# Antibody Fv designs against toxin ParE

Target, toxin ParE from the PVC group: MSPQLSAEVRLTQRALADLREILDYSTQEWGERTAQGYLDDLEAGLVRIAVQPESLATFPGLADHMRFYRVNKHLLICDVEPTSVVVLTVIHASRDIPNRLAELAPLLARKVESLHRNLRGRE

Starting Fv, numbered sequentially along each chain: VH: QVQLVQSGAEVKKPGASVKVSCKGSGYTFIRNDMHWVRQAPGQRLEWIGEIYIGDNYTRYNQKFKGRVTLTVDISASTAYMELSSLRSEDTAVYYCARSPSYQTEMDIWGQGTLVTVSS VL: DVVMTQSPLSLPVTPGEPASISCRSSQSDDQKAGVVILNWYLQKPGQSPQLLIFGASKRASGVPDRFSGSGSGTDFTLKISRVEAEDVGVYYCMQDGLDTNTFGQGTKVEIK

Computed backbone of the complex, before any changes:
């Protein structure tokens, strides 16, 4: 049995939409090769998140199970449980990082609560 | 065809301010961000700061906190770095360098602007 | 504050031979917050810096295959498989952080 079980990593509809916007914009502005490069970096990041999600950096002002992971100029905002990780949203690393997270905190809290209810309901 | 053209050399006295311009051409200005980097004679490259042009957001090397301001004029496709309270150790070549807004690499650099601070 | 340490600081080379430059970040916990983003620049004599490698290992457009980058965590390496005369100059690594960016001291590559 694998002693290093990777956590299941899932993306919300919001995170998928964010990624689609990022990739479409990157393709439009810098071409397919640059966009593919970003996608490769994202895949490597998701692999890292899956291997050891509980060690990801915390972010001030968010719940302890909320973590983040940087890929280029974007942050993947994660809801981390012992065996699963959900990427909730992907945001650009701008002057608005603290402000954007504060603006999104009510919505993220609701999505985290809903996901925790679903996981607990399966126990 | 993508290029950054900086304003000419400046000679300043201690205590004065300098404002260096950097005009971008051949690319979509607001879809890229701008770094500023300096190099004193015989010294390493030193990062000053970055302006995220589409967001009008800035981050600065703490060494320059309170003395540097990065701005843009989007209609002129021009970025500016203003450094105040100049000292002799601010004598350096100042470079602008762009990065694509979603990437970190500084892929295009300006020609550099020599700023000399002397009594 | 992050400190980037390059080794060697001076690298005399014979054309046709390999060269290797190392870069070490003082920041040991960056893998918790993201992949350490390391870029390599070359400043040829009398010129502005130019991008060589980004994301530790990706060659910039127009950079010859003889340049390669590797490494992860805090230890990174730039290799030139066969040094040519036009490769002389000062090589800089730079870590792109969330708050600040930090250059190494530079490695001066020159012909023996």

All structures and binding effects described here are predictions, not measurements.

## 1. Light Ile37Phe

Light Ile37Phe reduces predicted binding, so the starting Fv remains the parent. Isoleucine rests against target Arg70 and Asn72, whereas the phenylalanine design cannot be placed reliably. The site may suit a compact, branched side chain.

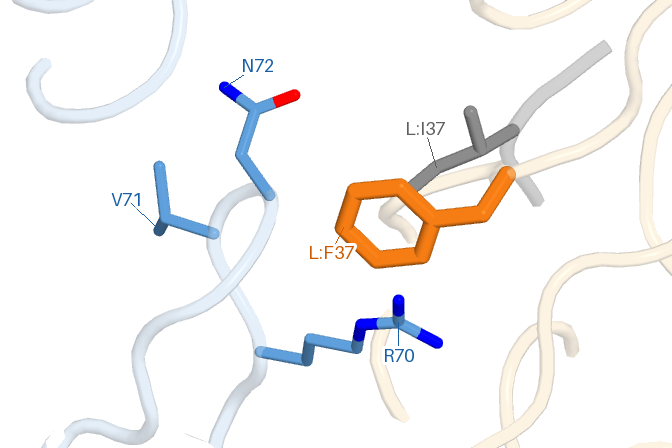
Light Ile37Phe beside target Arg70, Val71 and Asn72, with the old side chain gray, the new one orange and the target blue. These views use one predicted model apiece and draw its polar contacts as dashes; only those that persist from model to model count as bonds in the text.

## 2. Heavy Pro100Lys

Heavy Pro100Lys is far superior by the score and becomes the parent. Both residues lie against target Trp30. Heavy Asp55 gains a hydrogen bond to target Ser94, while light Lys32 and Ala33 lose contacts with target Ala57, Phe68 and Arg70. These shifts do not readily explain the gain; removing proline may let CDR-H3 settle more favorably.

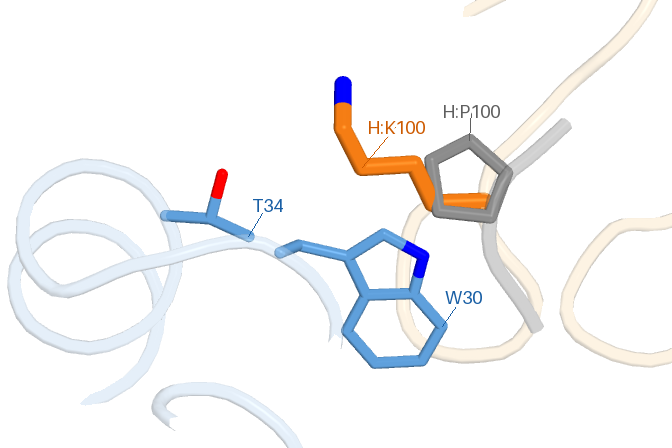
Heavy Pro100Lys with target Trp30 and Thr34.

## 3. Light Gly97Tyr

The predicted effect of light Gly97Tyr is negative, and glycine stays. Its backbone hydrogen bond to target Arg70 gives way to a glancing tyrosine contact, and light Asp96 loses its own backbone bond to that arginine. The ring probably disturbs CDR-L3, outweighing gains elsewhere.

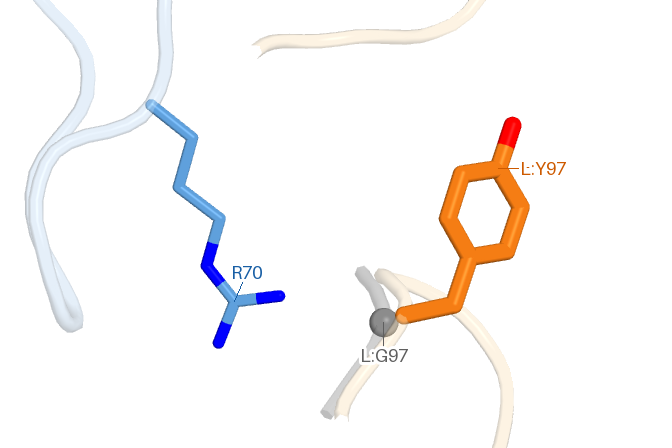
Light Gly97Tyr with target Arg70.

## 4. Heavy Asp33Glu

Heavy Asp33Glu sharply reduces predicted binding and is dropped. Aspartate forms a salt bridge with target Lys73, but glutamate only grazes target His92. Heavy Ser99 and Gln103 also lose hydrogen bonds to that lysine, and the like charge of heavy Arg59 now sits near it. One extra methylene appears to upset the whole polar network.

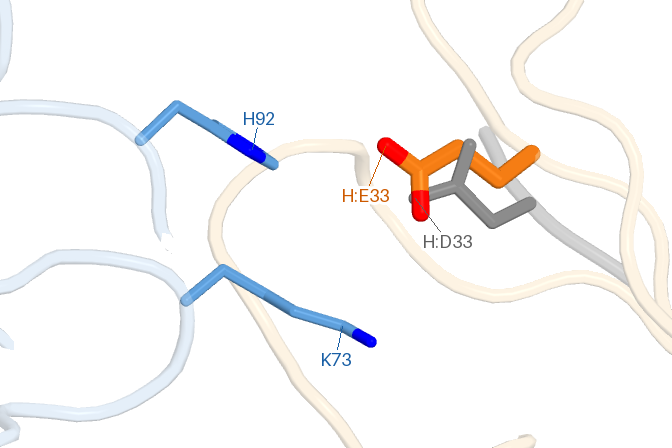
Heavy Asp33Glu with target Lys73 and His92.

## 5. Light Gly34Ala

With light Gly34Ala, predicted binding is essentially unchanged, and the parent stands. Neither residue touches the target consistently. A new hydrogen bond from heavy Asn32 to target Trp30 brings no evident benefit.

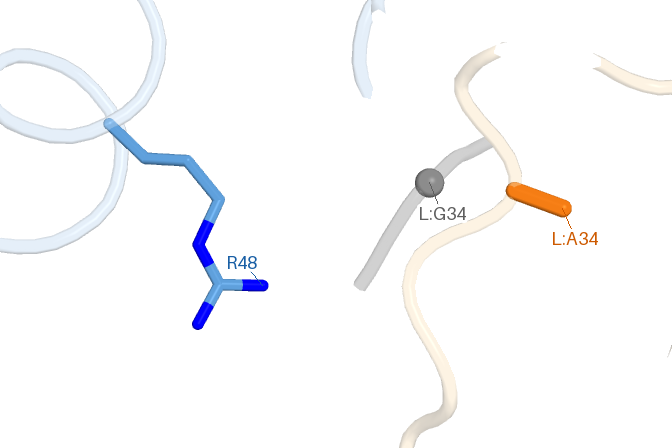
Light Gly34Ala with target Arg48.

## 6. Light Leu98Gln

Light Leu98Gln is far inferior by the score and is set aside. Leucine nestles against target Phe68, Arg70 and Leu75; the glutamine design has no dependable bound structure. A polar amide is probably a poor match for this largely hydrophobic patch.

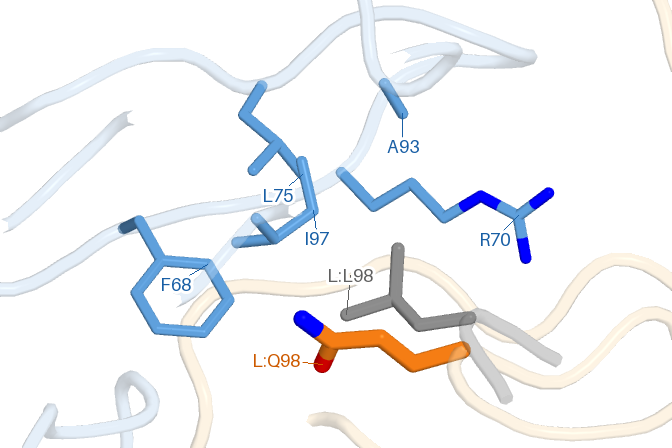
Light Leu98Gln, laid onto the parent's pose, with target Phe68, Arg70 and Leu75.

## 7. Heavy Tyr102Gly

Heavy Tyr102Gly has a strongly negative predicted effect, so tyrosine stays. Its ring sits among target Ile22, Tyr25, Trp30, His74 and His92, while glycine offers only a backbone hydrogen bond with target Lys73. Heavy Ser101 also loses its hold on target Trp30 and His92. New contacts nearby apparently cannot make up for emptying this aromatic pocket.

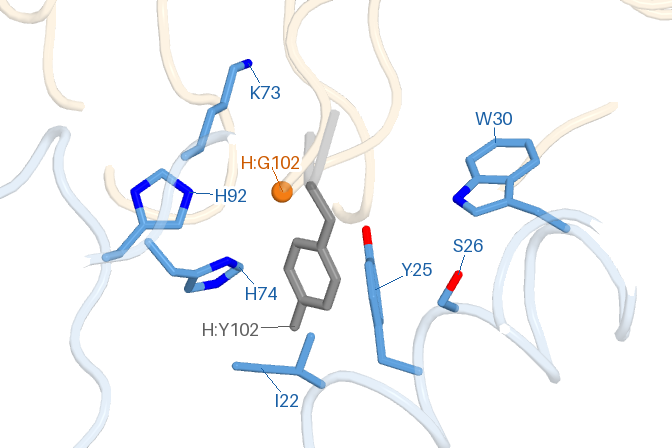
Heavy Tyr102Gly with target Ile22, Tyr25, Trp30, Lys73, His74 and His92.

## 8. Light Ile37Met

Light Ile37Met greatly reduces predicted binding and is not kept. Isoleucine contacts target Arg70 in this parent, and the new complex is too uncertain to interpret. Methionine and phenylalanine are both hydrophobic, which suggests that isoleucine's shape matters here.

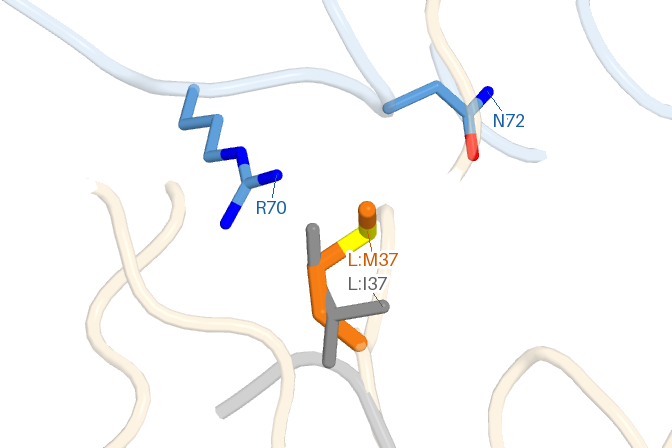
Light Ile37Met, laid onto the parent's pose, with target Arg70 and Asn72.

## 9. Heavy Tyr57Met

Heavy Tyr57Met improves predicted binding and joins heavy Lys100 in the parent. Tyrosine lies along target Ser94, Arg95 and Asp96, whereas methionine just brushes the serine. The contacts do not explain why this lighter touch is preferred.

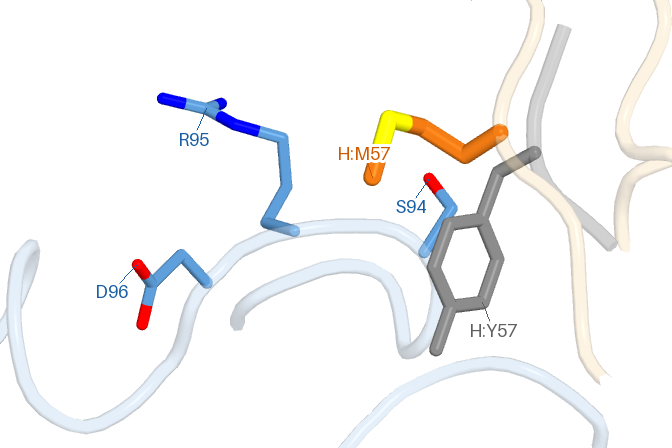
Heavy Tyr57Met with target Ser94, Arg95 and Asp96.

## 10. Heavy Ser101Ile

Heavy Ser101Ile is inferior by the score, leaving the parent in place. Isoleucine keeps serine's contact with target Trp30 and backbone hydrogen bond to target His92, and also reaches target Tyr25. However, heavy Gln103 loses contact with target Thr34, perhaps because branching next to the backbone shifts the loop.

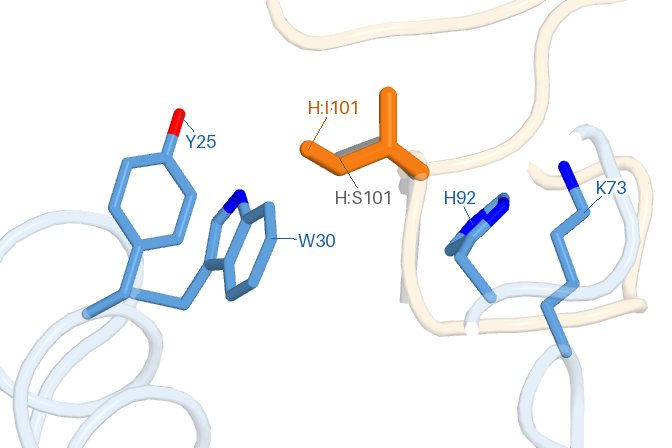
Heavy Ser101Ile with target Tyr25, Trp30 and His92.

## 11. Heavy Ser101Pro

For heavy Ser101Pro, the predicted effect is strongly negative, and the swap is dropped. Proline preserves the contacts with target Trp30 and His92, but heavy Gln103 again parts from target Thr34. With packing gained elsewhere, the contacts hardly account for so large a penalty. Backbone strain is one possibility.

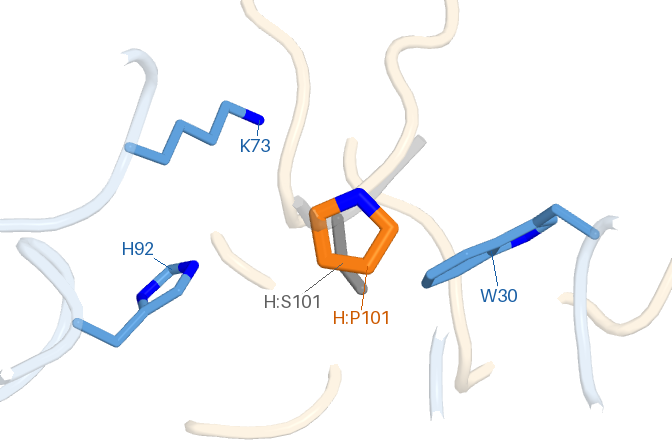
Heavy Ser101Pro with target Trp30, Lys73 and His92.

## 12. Heavy Tyr102Pro

Heavy Tyr102Pro is far inferior by the score and is not carried forward. Proline touches target Tyr38 and His74 and keeps a backbone bond with target Lys73, but gives up target Ile22, Tyr25, Trp30 and His92. Heavy Lys100 and Ser101 lose contacts too. Like glycine, proline seems unable to fill the pocket.

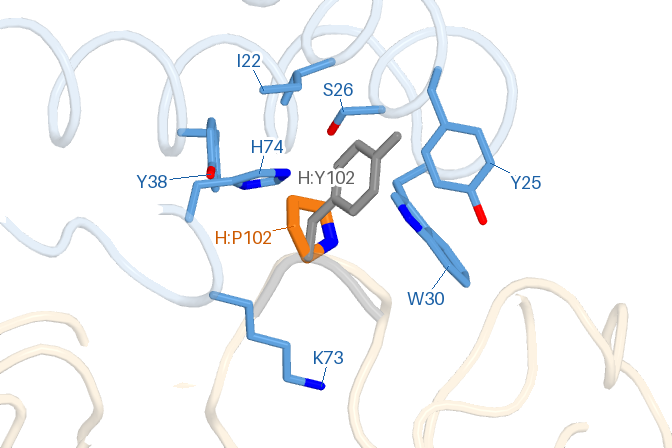
Heavy Tyr102Pro with target Ile22, Tyr25, Trp30, Tyr38, Lys73 and His74.

## 13. Heavy Glu50Met

With heavy Glu50Met, predicted binding is much reduced, so glutamate stays. It forms a salt bridge with target Lys73 that neutral methionine cannot make. Losing that charge pair is the likely cause, although the new design yields no trustworthy complex to inspect.

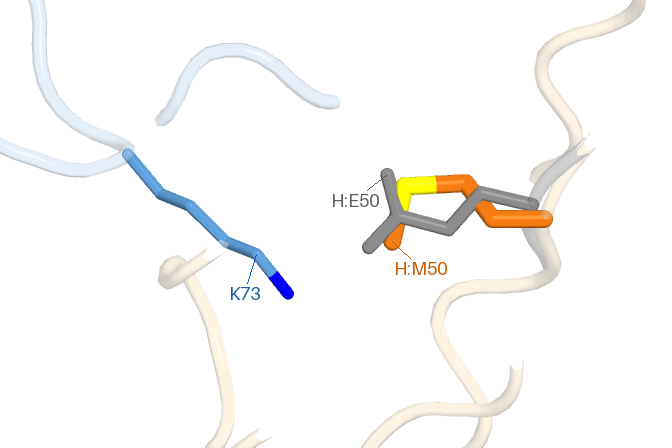
Heavy Glu50Met, laid onto the parent's pose, with target Lys73.

## 14. Heavy Ser101His

The predicted effect of heavy Ser101His is positive, and the swap is kept. Histidine retains the contact with target Trp30 and the backbone bond to target His92, then adds packing and another hydrogen bond with the latter. Unlike isoleucine and proline, it leaves heavy Gln103 against target Thr34. Its polar ring seems to extend the interface without unsettling the loop.

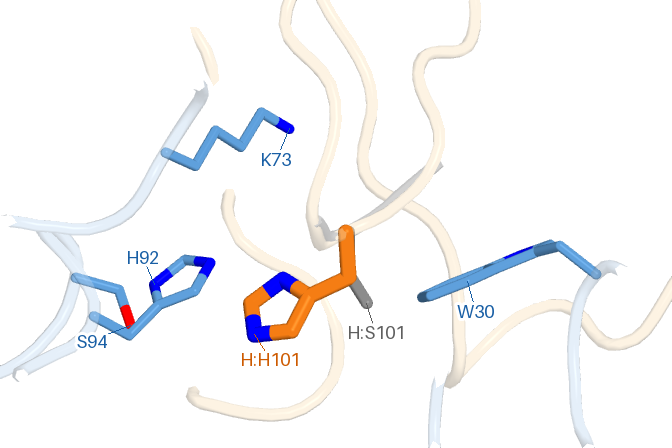
Heavy Ser101His with target Trp30, Lys73, His92 and Ser94.

## What the predictions favor

The best design carries heavy Tyr57Met, Pro100Lys and Ser101His, and its predicted binding is greatly improved over the start.

Final Fv: VH: QVQLVQSGAEVKKPGASVKVSCKGSGYTFIRNDMHWVRQAPGQRLEWIGEIYIGDNMTRYNQKFKGRVTLTVDISASTAYMELSSLRSEDTAVYYCARSKHYQTEMDIWGQGTLVTVSS VL: DVVMTQSPLSLPVTPGEPASISCRSSQSDDQKAGVVILNWYLQKPGQSPQLLIFGASKRASGVPDRFSGSGSGTDFTLKISRVEAEDVGVYYCMQDGLDTNTFGQGTKVEIK

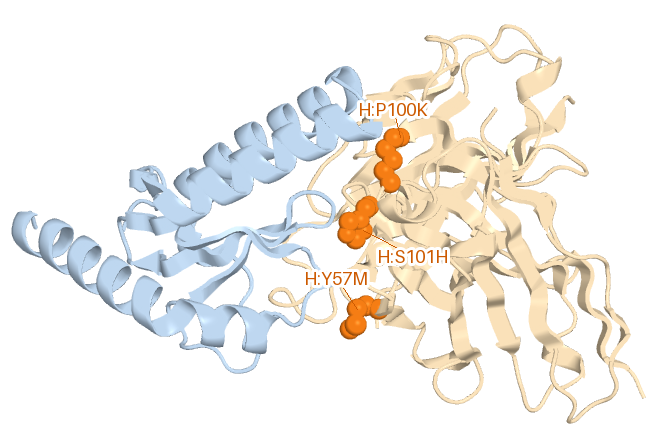
The final complex, with the target pale blue, the Fv pale orange and the swapped side chains as orange spheres.

The predictions favor a binder that surrounds target Lys73 with acids, heavy Asp33 and Glu50, and fills the pocket by target Tyr25 and Trp30 with a large aromatic, heavy Tyr102. Alongside it, they prefer lysine to proline at heavy 100 and a hydrogen-bonding histidine at heavy 101. Methionine is preferred to tyrosine at heavy 57, for unclear reasons. Around target Arg70, they favor branched, hydrophobic light Ile37 and Leu98, with light Gly97 next to the salt-bridging light Asp96.

They argue against lengthening heavy Asp33, neutralizing heavy Glu50, putting isoleucine at heavy 101, shrinking heavy Tyr102 or using proline anywhere from heavy 100 to 102. In the light chain, they disfavor reshaping Ile37, a bulky ring at 97 and a polar amide at 98.